Client: The target is UPF0102 protein VCB98_03360, possibly just one domain of it: MSRERGKAAETFAEQWLAQKGLQPLERNLHLAGAELDLVMLDGDTVVFVEVRHRQQDDYGDGIETVSRRKRRLMARAAECFMATRGPDRDGRFDLIAIDGSLESPRIDWLPDAFDLDDI

The starting nanobody, numbered sequentially along its chain, is: QVQLQESGGGLVQAGGSLRLSCAASGSTSSIIIMGWYRQAPGKEREFVAGIYGGYITLYADSVKGRFTISRDNDTVYLQMNSLKPEDTAVYYCAAYAARRSLRGPRYAYWGQGTQVTVSS

Consultant: Every structure here, and every verdict on whether binding rises, falls or holds, is computed rather than measured.

Client: Is the effect of Y52L on affinity positive, negative, or null?

Consultant: Strongly negative, by prediction. The binder's Y52, in CDR2, rests against the target's helical R76 and C80. With leucine there, no reliable complex emerges, suggesting that this surface needs the broad, flat ring.

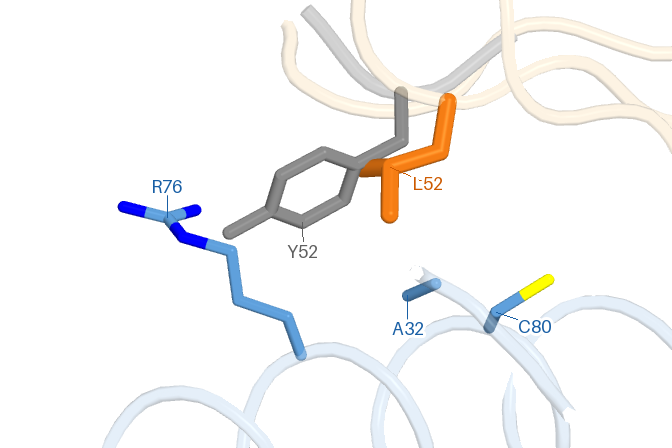
Y52L near target A32, R76 and C80, with the old side chain gray, the new one orange and target residues blue. Each close-up shows one of several predicted models, with close polar atoms joined by dashes; a bond that most other predictions lack is treated as absent in the text.

Client: Does R99H/S101K/R103S retain, exceed, or fall short of the binding of the reference, our best design so far?

Consultant: It is predicted to fall far short. In CDR3, R99 and R103 form salt bridges with target E79 and D112, while S101 hydrogen-bonds to target D115. The mutant has no dependable binding mode. Removing two arginines from an acidic surface is a plausible cause, but the three mutations can't be judged separately.

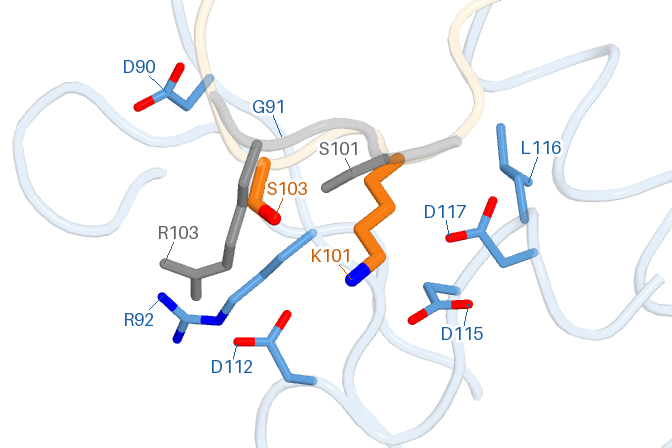
R103S and S101K beside target R92, D112 and D115.

Client: How would I32L change the interaction with the target?

Consultant: It should strengthen it, according to the prediction, so this mutant becomes the reference. In CDR1, isoleucine only grazes target E79, whereas leucine, branching farther from the backbone, settles against it. The binder's R106 also trades hydrogen bonds to the backbone of target P87 and R89 for a salt bridge with E79. Either change could contribute.

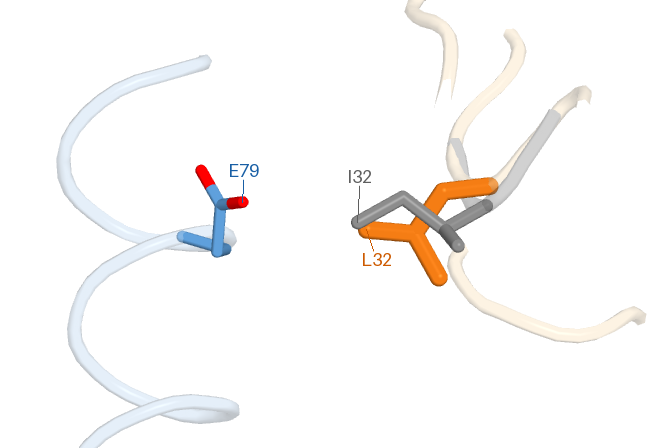
I32L next to target E79.

Client: Does L32N/I56F/L102A make the binder bind the target better?

Consultant: No, predicted binding is far worse. In the reference, binder L32 touches target E79, and CDR2's I56 lies against target A32 and R76. CDR3's L102 nestles among target F48, E79, G91, F93 and L116. Alanine would leave much of that largely hydrophobic pocket empty, but the mutant yields no trustworthy structure, and any of the mutations could be responsible.

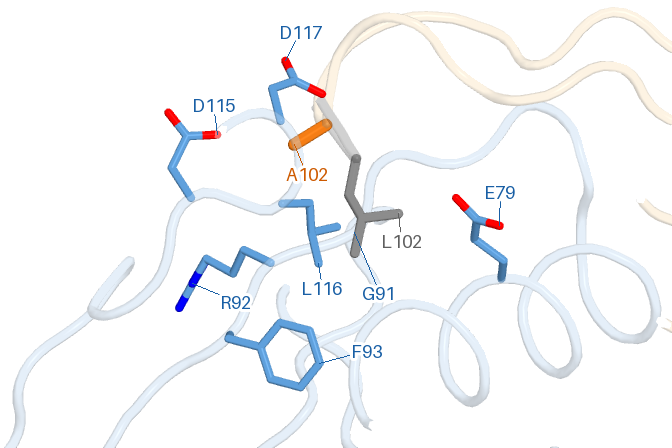
L102A among target E79, G91, F93 and L116.

Client: Compare L32F/R100T/R103Q with the reference: which binds more tightly?

Consultant: The reference, by a wide predicted margin. The mutant puts a bulky ring where leucine meets target E79, and removes the arginines that pair with target D117 and D112. It finds no convincing placement, so crowding and lost charge both remain possible explanations.

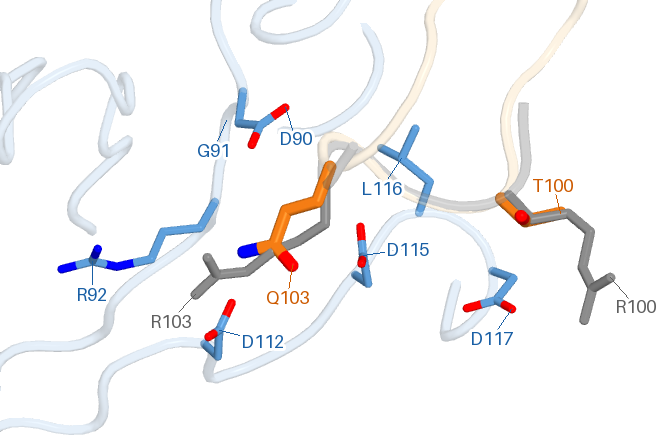
R103Q and R100T near target R92, D112 and D117.

Client: Does R99K render the binder less effective?

Consultant: Yes, less effective in the model. Lysine keeps the charge but loses the salt bridge, merely brushing target E79 and L116. The binder's I33 and L102 also lose contact with E79, though L102 gains target R92. Arginine's longer reach and forked tip probably matter here, beyond charge alone.

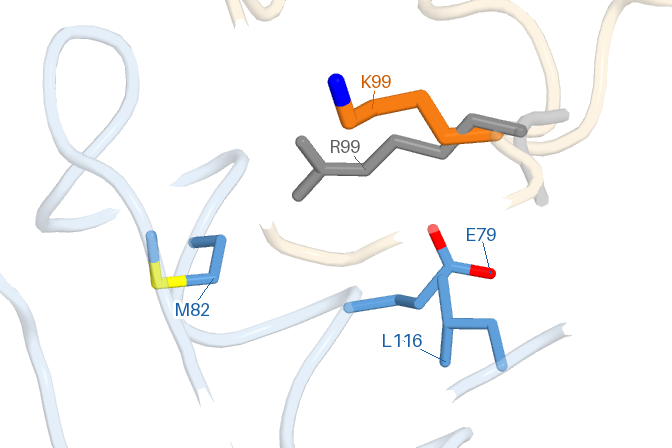
R99K with target E79, M82 and L116.

Client: Is the effect of R100Q positive, negative, or null?

Consultant: Essentially null, as computed, and the reference stays. Glutamine gives up arginine's packing and salt bridge with target D117, but the hydrogen bond between their backbones survives. Unlike its neighbour R99, this position seems able to spare its charge.

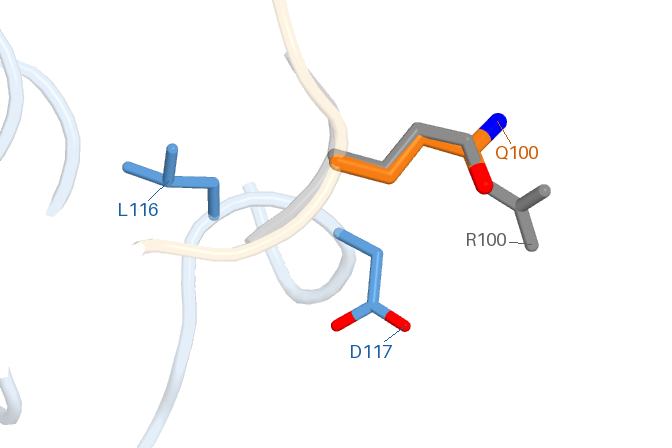
R100Q beside target L116 and D117.

Client: Does L32M/I56L/R99S retain, exceed, or fall short of the reference's binding?

Consultant: Its predicted binding falls well short, with no credible complex. Serine cannot replace R99's salt bridge to target E79, which fits the lysine result. However, the side chains resting on target E79 and on target A32 and R76 change shape too, so the blame can't be assigned.

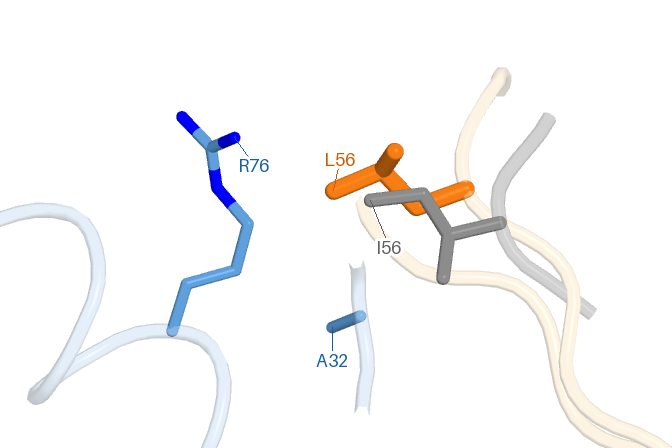
I56L near target A32 and R76.

Client: How would I56M change the interaction?

Consultant: It is expected to weaken it greatly. Isoleucine fits against target A32 and R76, while methionine leaves the binder without a well-defined position. Both are hydrophobic, so I infer that isoleucine's compact, branched shape matters. The earlier mutations at this position may therefore have contributed to those losses.

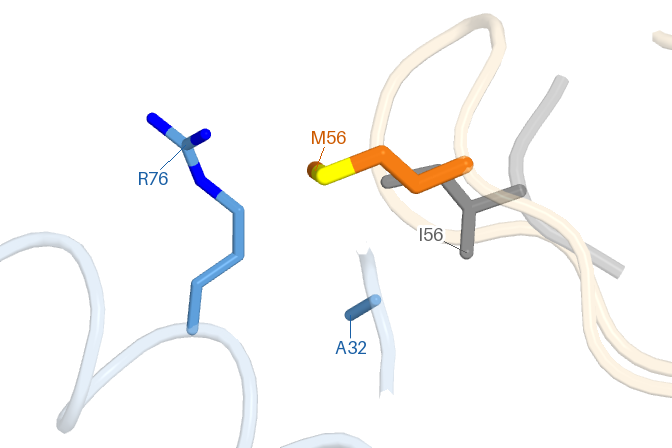
I56M near target A32 and R76.

Client: Does G54D/Y96F/A108Q make it bind better?

Consultant: Yes, predicted binding goes up, and all three mutations carry forward in the new reference. In CDR3, Q108 exchanges alanine's contact with target P87 for a hydrogen bond to target D88. F96 covers target A83 and P87 just as tyrosine does, and CDR2's position 54 makes no lasting contact either way. The binder's L102 also gains target M82, while framework W110 loses P87. The new hydrogen bond is an appealing explanation, but no mutant isolates it.

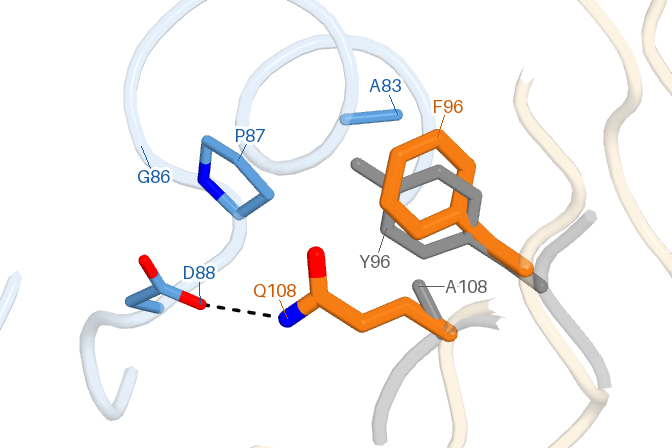
Y96F and A108Q beside target A83, P87 and D88.

Client: Which binds more tightly, G104L or the reference?

Consultant: The reference is predicted to. The backbone of G104, in CDR3, hydrogen-bonds to target D90. Leucine loses that bond and makes no consistent contact in return. A greasy side chain may be poorly suited beside this charged target loop.

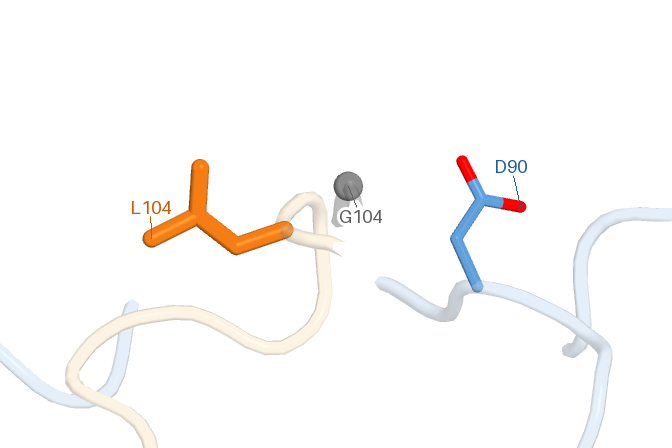
G104L next to target D90.

Client: Does L102P render the binder less effective?

Consultant: Yes, much less effective by prediction. Leucine fills the pocket lined by target F48, M82, F93 and L116, and its backbone hydrogen-bonds to target G91 and D115. Proline loses all that and only skims D115. The binder's R99 salt bridge and R100 backbone bond disappear too, and new contacts elsewhere don't compensate. Proline has no backbone NH and restricts the chain, so it probably disrupts the loop as well as vacating the pocket.

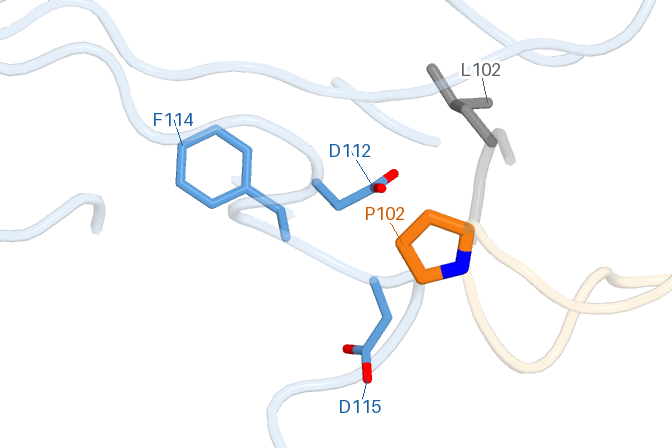
L102P near target D112, F114 and D115, with the old binder laid onto the new pose.

Client: Is the effect of L58N/S101D/R106H positive, negative, or null?

Consultant: Sharply negative in the prediction. In CDR2, N58 abandons leucine's packing on target L31 and C80. D101 loses serine's hydrogen bond to target D115, where two acids would be expected to repel. H106 gives up the salt bridge to target E79, instead contacting target M82, P87 and R89. The whole binder shifts, and framework Y37 loses its bond to the backbone of target A83. The individual contributions remain unclear.

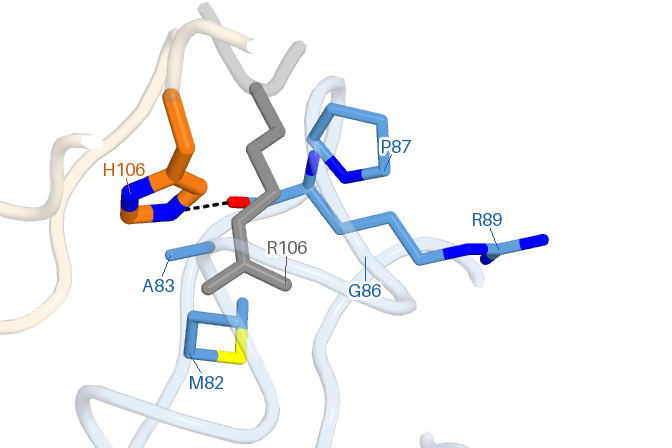
R106H near target M82, P87 and R89, with the old binder laid onto the new pose.

Client: Does I56V/L102D/R106N retain, exceed, or fall short of the reference's binding?

Consultant: It falls far short in the model, and no reliable arrangement appears. Valine trims the side chain facing target A32 and R76, aspartate would put a charge in L102's hydrophobic pocket, and asparagine cannot form a salt bridge with target E79. Burying a charge looks especially costly, though that is only an inference.

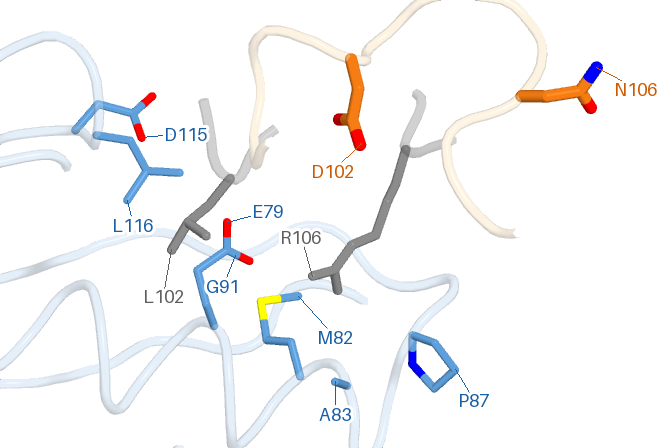
L102D and R106N near target E79, M82 and L116, with the mutant laid onto the earlier design's pose.

Client: How would Y52W change the interaction?

Consultant: It would weaken it, the prediction says. Tryptophan keeps tyrosine's contacts with target R76 and C80 and adds E79, but binder I33 loses target A83. The larger ring may nudge its neighbours out of place. Together with the larger loss for leucine, this suggests a preference for an aromatic ring of tyrosine's size.

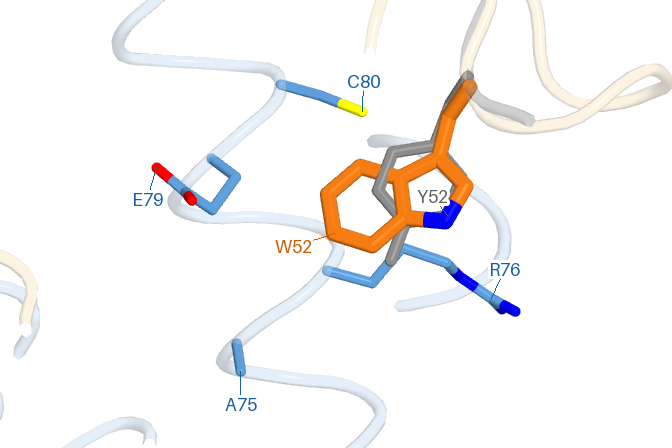
Y52W against target R76, E79 and C80.

Client: Does I33W make it bind better?

Consultant: Yes, modelled binding improves, and this becomes the reference. In CDR1, isoleucine touches target E79 and A83, while tryptophan spreads across C80, A83 and T84. Those small helical side chains likely leave room for a broad ring. The binder's Q108 also gains a hydrogen bond to the backbone of target P87.

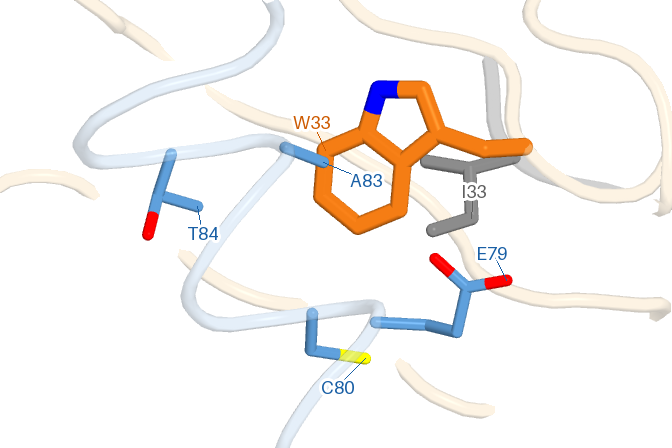
I33W beside target E79, C80, A83 and T84.

Client: Compare G104E with the reference: which binds more tightly?

Consultant: Neither; their predicted binding looks equivalent, so glycine stays. Glutamate loses the backbone bond to target D90 without finding a stable partner, and binder R106 loses a bond to the backbone of target P87. Since leucine also gives up D90, that bond alone cannot explain its decline. Glutamate may be more comfortable in water, but the contacts don't settle the difference.

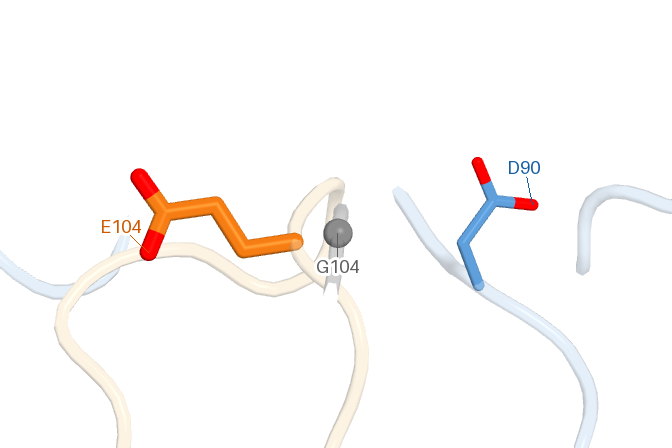
G104E next to target D90.

Client: Which design is best overall?

Consultant: The one carrying I32L/I33W/G54D/Y96F/A108Q, which has a confidently modelled interface and is predicted to bind far better than the starting nanobody: QVQLQESGGGLVQAGGSLRLSCAASGSTSSILWMGWYRQAPGKEREFVAGIYGDYITLYADSVKGRFTISRDNDTVYLQMNSLKPEDTAVYYCAAFAARRSLRGPRYQYWGQGTQVTVSS

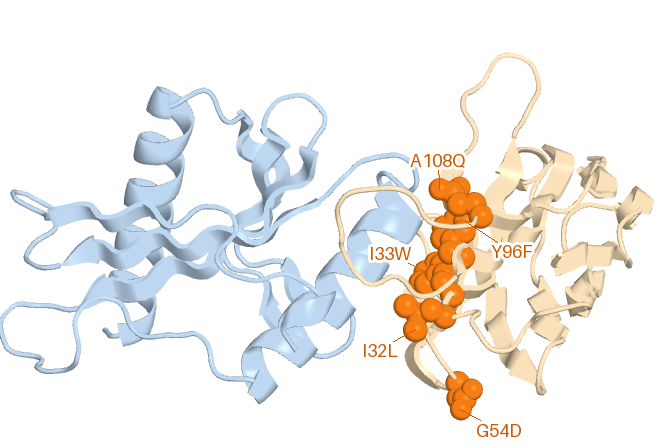
The final complex, with the target pale blue, the binder pale orange and side chains that differ from the start as orange spheres.

Client: What does this target want from a binder?

Consultant: The predictions favor closely fitted packing along the target helix from R76 to T84. On the binder, that means leucine at 32, tryptophan at 33, tyrosine at 52 and isoleucine at 56, with L58, Y37 and F47 in supporting contact.

In CDR3, they favor leucine at 102 in the pocket around target F48 and F93, with its backbone free to hydrogen-bond, and arginine at 99 facing target E79. The binder's S101, R103 and R106 pair with target D115, D112 and E79, while F96 and Q108 meet the P87–D88 loop, though none of these is changed alone. Position 100 tolerates glutamine, and 104 tolerates glutamate.

The predictions argue against proline at 102, leucine at 104, leucine or tryptophan at 52, and even the conservative-looking R99K and I56M. Shape appears to count as much as charge or hydrophobicity, and the extra bulk that pays off lies over the small target residues C80, A83 and T84.